# Minibinder variants against a Mycoplasmopsis Gp15 family bacteriophage protein

Target sequence: MPLLIDYIQDLDLIVSAFKAQYNISPDMILKLKGKEFIAYLSALSDDTLLSKVITARSLDDSQLSDGYKELKKRFKLNLRANENSASSALVSFAKAMGRKGL

Starting binder: MDLSPEAKEAVRILKKLGFEILDIAELSPDTHLIAVRAVDDPSKPAMIIIDGDKVRILPRRPQ

The predicted pose of the binder on its target:
Amino acid sequence: MPLLIDYIQDLDLIVSAFKAQYNISPDMILKLKGKEFIAYLSALSDDTLLSKVITARSLDDSQLSDGYKELKKRFKLNLRANENSASSALVSFAKAMGRKGL
Amino acid sequence: MDLSPEAKEAVRILKKLGFEILDIAELSPDTHLIAVRAVDDPSKPAMIIIDGDKVRILPRRPQ
């Protein structure tokens, strides 16, 4: 089975889906337990953009309408990340959180 | 739950930097969600998603 979702790259689609389907804001997402997050994610309907993108990734181009081919192209998983290392990003975030209150 | 080496390191770093771990969940075999809050400001939660050496943090910019 090819990779259908990347939680790093697709996080914005997930956030949008939670708002669209559950009216859960980004701030409310932060308060979810991990099991709640997984449950909401697994129960997303076919109507969300994320679900359509996953569908487009799951099928060969011969099985896709032109619209779904465009979704697949637009949201193609890109394994070449240009982000800072995880450690550096965590340290920078922590400094912003902790240093603002000093 | 068996954490990836990267998730274990992230937990270690977060604790050292003054966060408490509220929950950890496996999104996929190599991808973990880590819910935290600052120990000195419990009104400031954050969610960290770790996939190998890649990370996403919500909120994107802390308050």

All structures and outcomes here are computed predictions, not laboratory measurements.

## 1. p.Ser28Ile and p.Asp53Val

Binder Ser28, in strand 1, grazes target Tyr7, and loop residue Asp53 forms a backbone hydrogen bond with target Ala86. In this variant, predicted recognition is far poorer than in the parent sequence (the best design so far, initially the starting binder). No reliable pose emerges, so contacts cannot explain why.

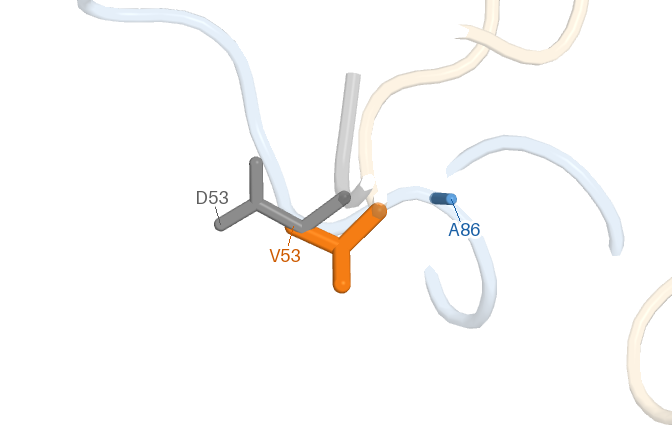
p.Asp53Val laid onto the parent's pose near target Ala86, with the old side chain gray, the new one orange and target residues blue. Dashes in these pictures mark polar contacts in a single prediction; the text follows the consensus of the predictions, so the two can differ.

## 2. p.Phe19Leu and p.Leu27Met

In binder strand 1, Phe19 rests on target Ala94 and Met97, and Leu27 on target Tyr7, Phe37 and Ile38. With these changes, predicted affinity decreases sharply. Both replacements keep those partners, but binder Lys44 loses target Met97 and binder Arg60 loses its salt bridge. Side-chain shape may matter beyond hydrophobicity.

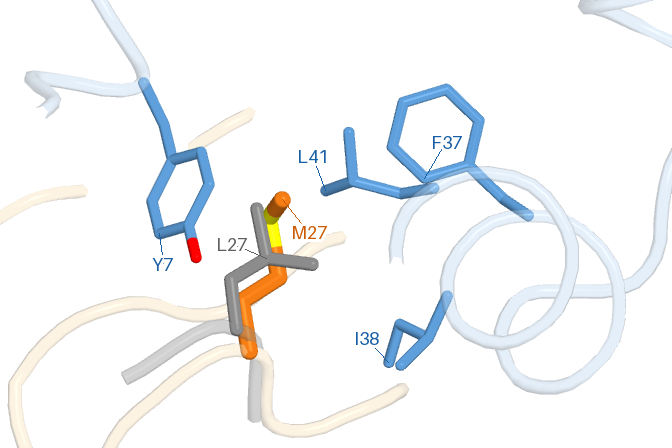
p.Leu27Met with target Tyr7, Phe37, Ile38 and Leu41.

## 3. p.Leu27Pro and p.Met47Trp

Binder Leu27 and Met47 (strand 3) share target Phe37, and Met47 also touches target Ile29 and Leu30. Adding these changes should make binding much weaker. The model cannot place the binder confidently. Proline may disrupt the strand, or tryptophan may crowd the interface.

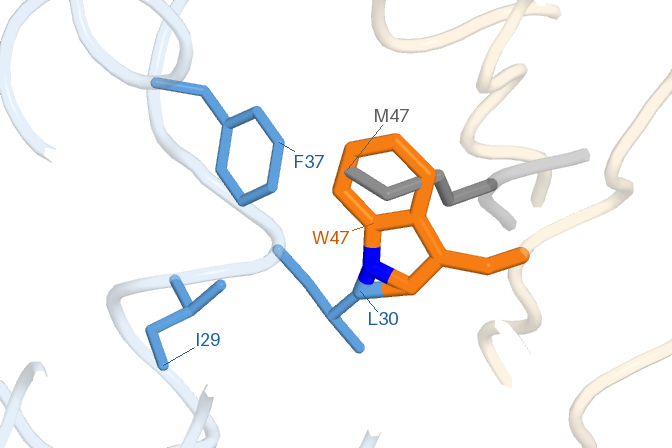
p.Met47Trp with target Ile29, Leu30 and Phe37.

## 4. p.Phe19Tyr and p.Asp53Leu

Binder Phe19 contacts target Ala94 and Met97, while Asp53 bonds to the target's Ala86 backbone. This pair is expected to weaken binding greatly. Tyr19 shifts to target Phe93 and Arg99, and Leu53 only skims target residues 84–86. The added hydroxyl may suit the nonpolar site poorly, though neither change is isolated.

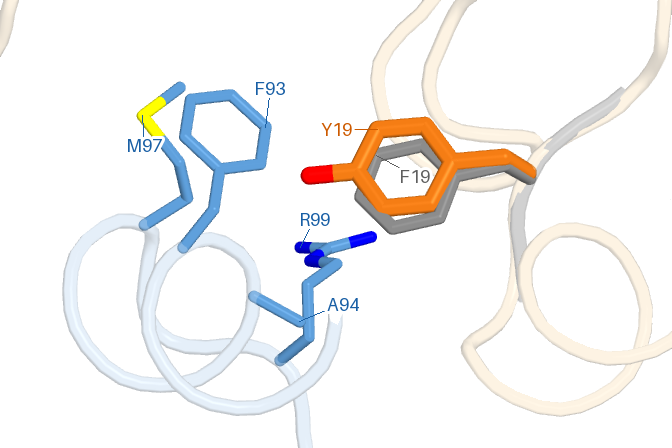
p.Phe19Tyr with target Phe93, Ala94, Met97 and Arg99.

## 5. p.Ser28Gln and p.Ala35Leu

Binder Ser28 brushes target Tyr7, and Ala35, in strand 2, has no steady partner. Predicted target engagement is improved relative to the parent sequence. Gln28 lies against target Tyr7 and Leu35 against target Lys33, so the longer side chains probably fill unused space. Both changes are carried forward.

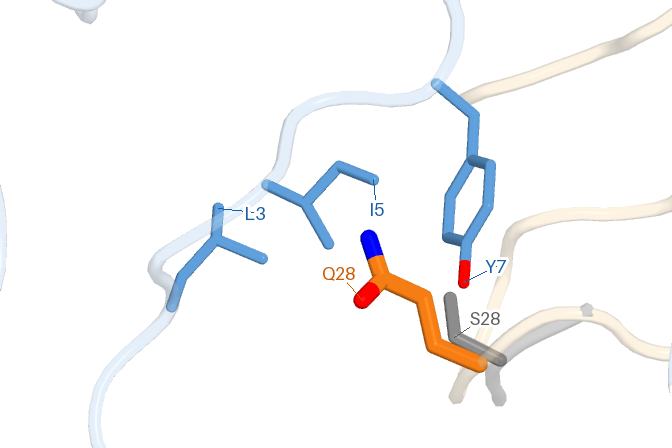
p.Ser28Gln with target Leu3, Ile5 and Tyr7.

## 6. p.Ala25Ile and p.Asp51Met

Binder Ala25 (strand 1) sits against target Gly34. Asp51 (strand 3) touches target Ile8, near the like-charged target Asp6. Predicted recognition is poorer than in the parent sequence. Met51 removes the charge clash and packs against target Asp6 and Ile8. Ile25 reaches target Ile38, but binder Leu27 loses it, suggesting that the extra bulk displaces a neighbor.

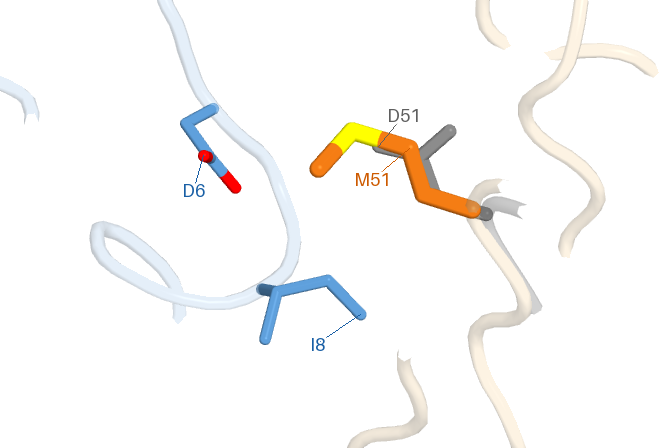
p.Asp51Met with target Asp6 and Ile8.

## 7. p.Asp51Tyr and p.Pro59Leu

Binder Asp51 adjoins target Asp6 and Ile8, and Pro59, in strand 4, touches target Leu30 and Phe93. As a result of these changes, modelled affinity falls steeply. No dependable pose results. Tyrosine may be too large, or the strand may need proline's rigidity.

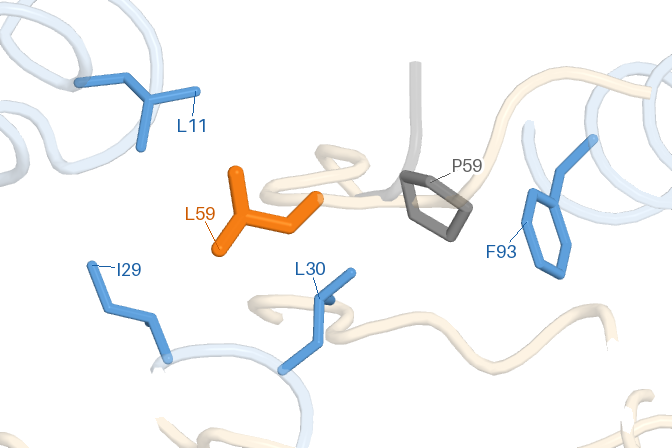
p.Pro59Leu with target Leu11, Ile29, Leu30 and Phe93.

## 8. p.Lys16Pro and p.Ala46Glu

Binder Lys16, in the helix, contacts target Leu102, and Ala46, in strand 3, contacts target Phe93. Together the changes should make binding far weaker. Pro16 has no steady partner, while Glu46 stays on target Phe93. Proline probably distorts the helix, and a carboxylate may be costly against an aromatic face.

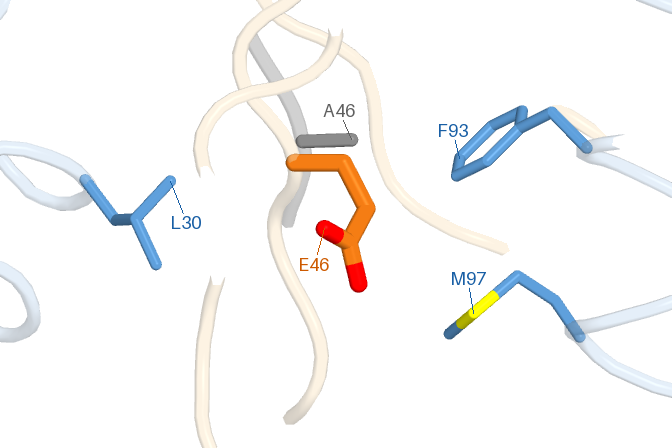
p.Ala46Glu with target Leu30, Phe93 and Met97.

## 9. p.Leu27Trp and p.Asp53Leu

Binder Leu27 nestles against target Tyr7, Phe37 and Ile38, while Asp53 now only skims target residues 84–86. The pair is expected to weaken binding severely. The pose is uncertain. Tryptophan may overfill the site, but Leu53 also appears in variant 4 and could contribute.

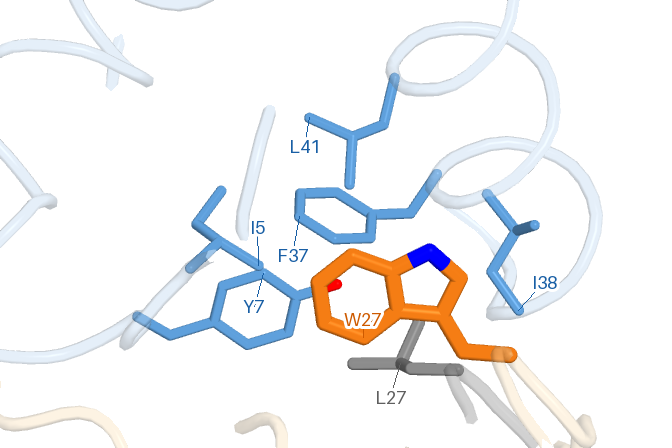
p.Leu27Trp with target Ile5, Tyr7, Phe37, Ile38 and Leu41.

## 10. p.Asp23Glu and p.Arg56Glu

Binder Asp23 (strand 1) hydrogen-bonds to the target's Gly34 backbone. Arg56 (strand 4) touches target Ile8 and Leu11, bonds to the Ile8 backbone and pairs with target Asp12. Predicted engagement is greatly reduced. Glu23 keeps its bond, whereas Glu56 retains only the packing. Placing negative charge near target Asp12 is a likely cause.

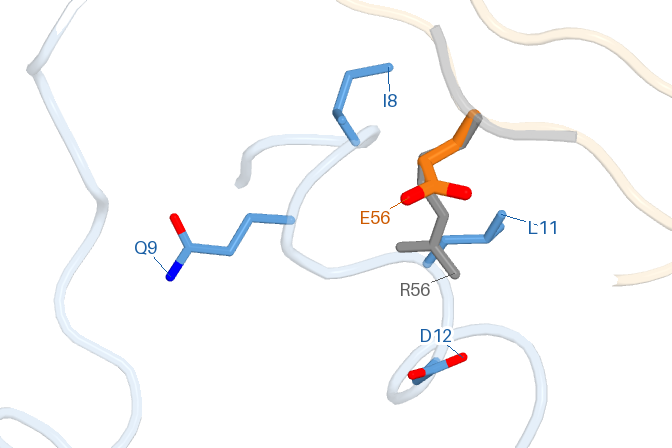
p.Arg56Glu with target Ile8, Gln9, Leu11 and Asp12.

## 11. p.Ala46Ile and p.Arg60Lys

Binder Ala46 touches target Phe93, and loop residue Arg60 forms a salt bridge with target Asp12. Predicted recognition roughly equals that of the parent sequence, which is retained. Lys60 preserves the bridge. Ile46 adds target Met97, perhaps offset by binder Lys44 losing that contact and binder Ile13 losing target Leu90.

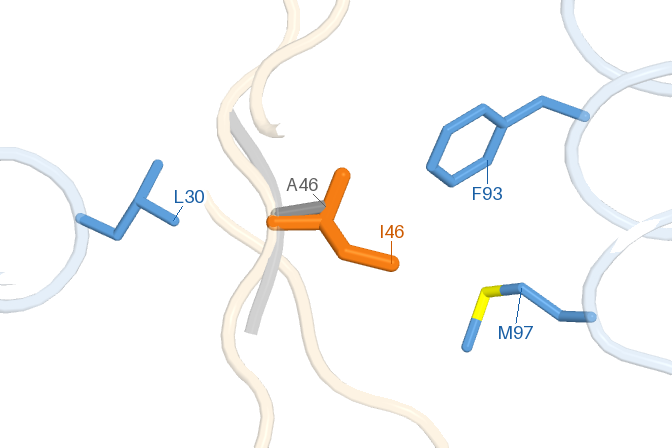
p.Ala46Ile with target Leu30, Phe93 and Met97.

## 12. p.Gln28Glu and p.Ile57Ala

Binder Gln28 lies on target Tyr7, and Ile57, in strand 4, spans target Leu90 and Phe93. With these changes, computed affinity decreases. Glu28 gains a hydrogen bond to target Tyr7, but Ala57 no longer reaches target Leu90. The lost hydrophobic packing may outweigh the new bond.

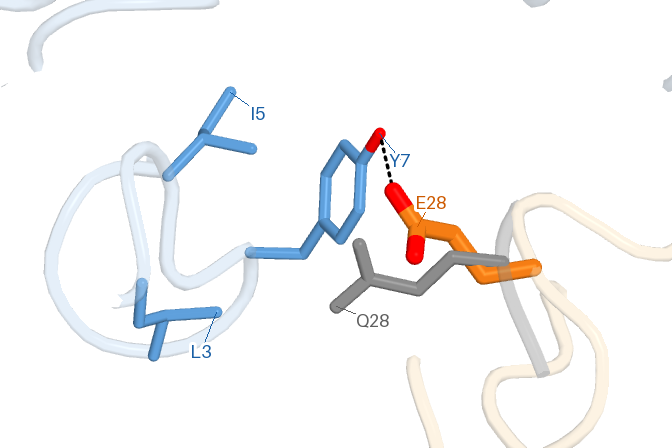
p.Gln28Glu with target Leu3, Ile5 and Tyr7.

## 13. p.Leu33His and p.Pro45Leu

Binder Leu33 (strand 2) meets target Phe37, and Pro45 (strand 3) meets target Leu30. Adding this pair should make binding much weaker. No convincing complex is modelled. Polar histidine may be a poor partner for the phenyl ring, although the changes cannot be separated.

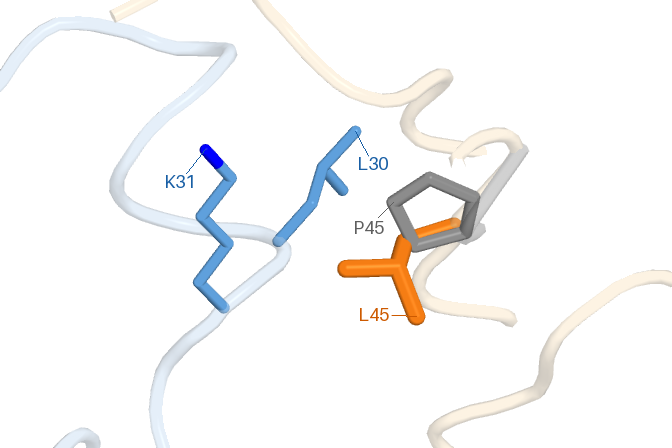
p.Pro45Leu laid onto the parent's pose, with target Leu30 and Lys31.

## 14. p.Leu14Thr and p.Ala38Ile

Binder Leu14, in the helix, leans on target Leu90, and Ala38, in strand 2, grazes target Arg99. These changes are expected to weaken binding substantially. Thr14 hardly reaches target Leu90. Ile38 contacts target Met97, while binder Lys44 loses that residue and binder Asp40 loses its salt bridge with target Arg99. Thinner packing and local crowding may both contribute.

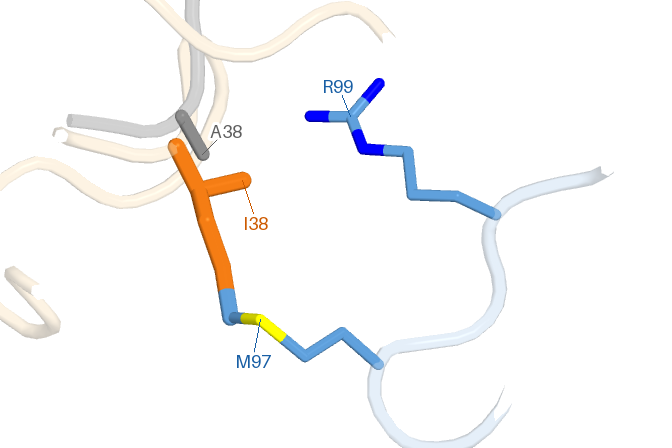
p.Ala38Ile with target Met97 and Arg99.

## 15. p.Leu17Tyr and p.Asp51Ser

Binder Leu17, in the helix, touches target Val91 and Ala94, and Asp51 sits near target Asp6 and Ile8. Predicted engagement is comparable to the parent sequence, which stays. Tyr17 extends to target Lys95 and residues 99–101, with a backbone hydrogen bond to target Arg99, and Ser51 removes the charge clash. Binder Ile13 and Leu14 both leave target Leu90, possibly cancelling the gains.

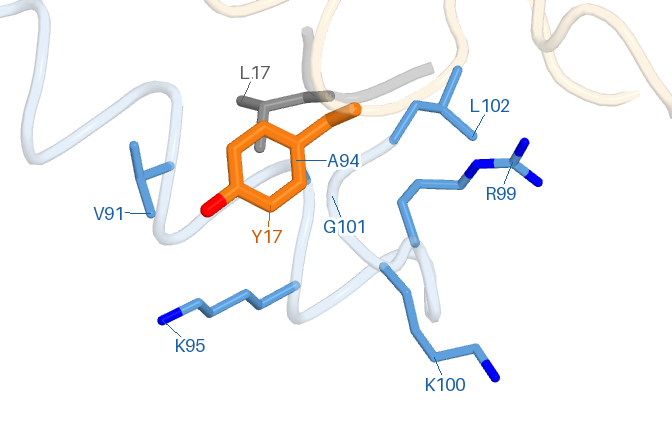
p.Leu17Tyr with target Val91, Ala94, Lys95 and Arg99 through Leu102.

## 16. p.Ala25Asp and p.Arg60Leu

Binder Ala25 faces target Gly34, and Arg60 pairs with target Asp12. Predicted recognition is far poorer than in the parent sequence. There is no trustworthy pose to inspect. Aspartate may be too bulky or polar for the close approach to the glycine, though leucine's role is unresolved.

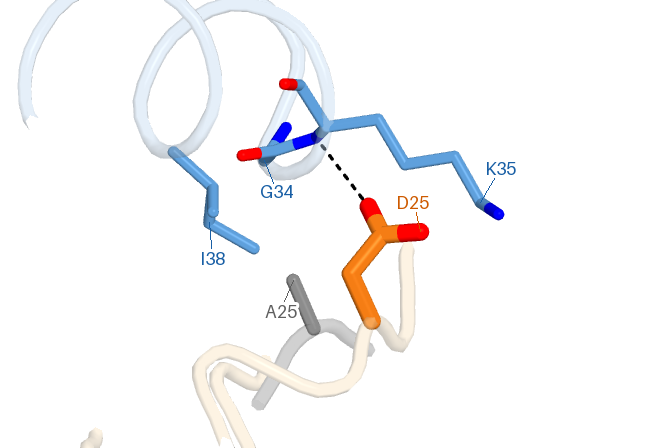
p.Ala25Asp with target Gly34, Lys35 and Ile38.

## 17. p.Pro45Lys and p.Asp53Arg

Binder Pro45 contacts target Leu30, and Asp53 skims target residues 84–86. With these changes, predicted affinity roughly holds, and the parent sequence remains. Lys45 keeps target Leu30, and Arg53 only brushes target Glu83 and Ala86. Both sites seem to tolerate long, positive side chains.

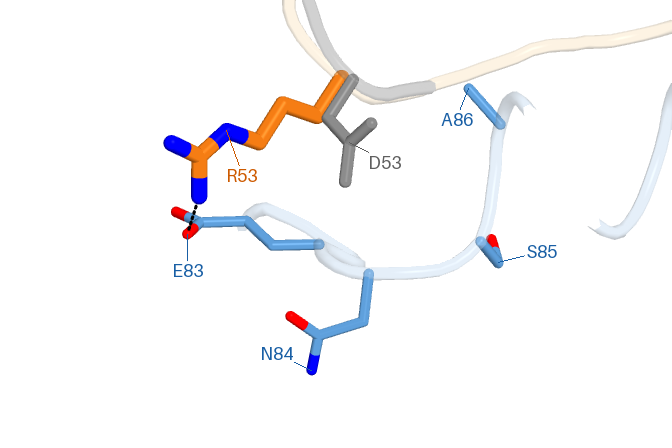
p.Asp53Arg with target Glu83, Asn84, Ser85 and Ala86.

## 18. p.Pro45Arg and p.Arg60Ser

Binder Pro45 rests on target Leu30, and Arg60 forms its salt bridge with target Asp12. Adding these changes should make binding tighter. Arg45 keeps the packing and hydrogen-bonds to the target's Leu30 backbone. Ser60 gives up the bridge, while binder Arg61 gains a backbone hydrogen bond to target Asp27 and binder Leu58 moves from target Leu11 to Leu30. The new bonds may more than repay the lost bridge. Both changes are kept.

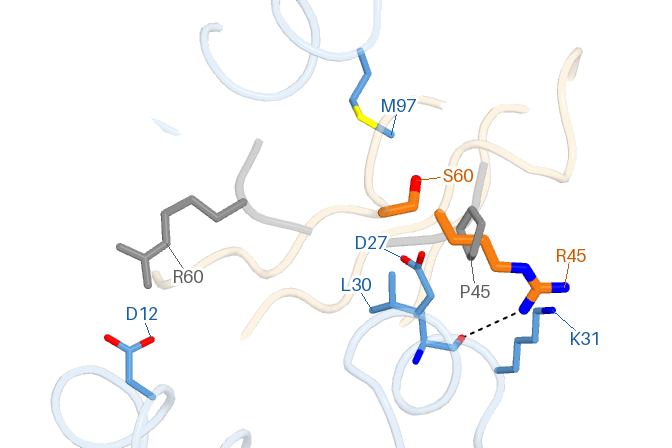
p.Pro45Arg and p.Arg60Ser with target Asp12, Asp27, Leu30, Lys31 and Met97.

## Final design

Variant 18 is the best overall, combining p.Ser28Gln, p.Ala35Leu, p.Pro45Arg and p.Arg60Ser. Its interface is confidently modelled, and its predicted binding is far better than the starting binder's.

Final sequence: MDLSPEAKEAVRILKKLGFEILDIAELQPDTHLILVRAVDDPSKRAMIIIDGDKVRILPSRPQ

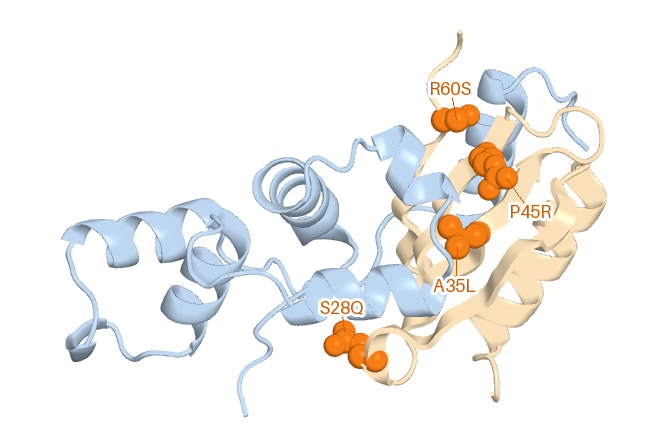
The final complex, with the target pale blue, the binder pale orange and side chains differing from the start as orange spheres.

## What this target wants

The predictions favor well-fitted hydrophobic side chains on two surfaces. Binder Leu27, Leu33, Met47 and Ile49 cover the target's Tyr7, Ile8, Leu11 and Phe37 region. Binder Ile13, Leu14, Leu17, Phe19, Ile48 and Ile57 cover the target helix around Leu90, Phe93 and Ala94.

Around these, they favor a small binder residue at 25, a nonpolar one at 46, Arg56 opposite target Asp12, and the pairs Gln28 with Leu35 and Arg45 with Ser60. The salt bridge from binder position 60 appears dispensable.

They disfavor new prolines at binder positions 16 and 27, tryptophan at 27 or 47, acidic residues at 25, 46 or 56, and shorter side chains at 14 or 57. Every change is tested in a pair, so these single-position preferences remain inferences.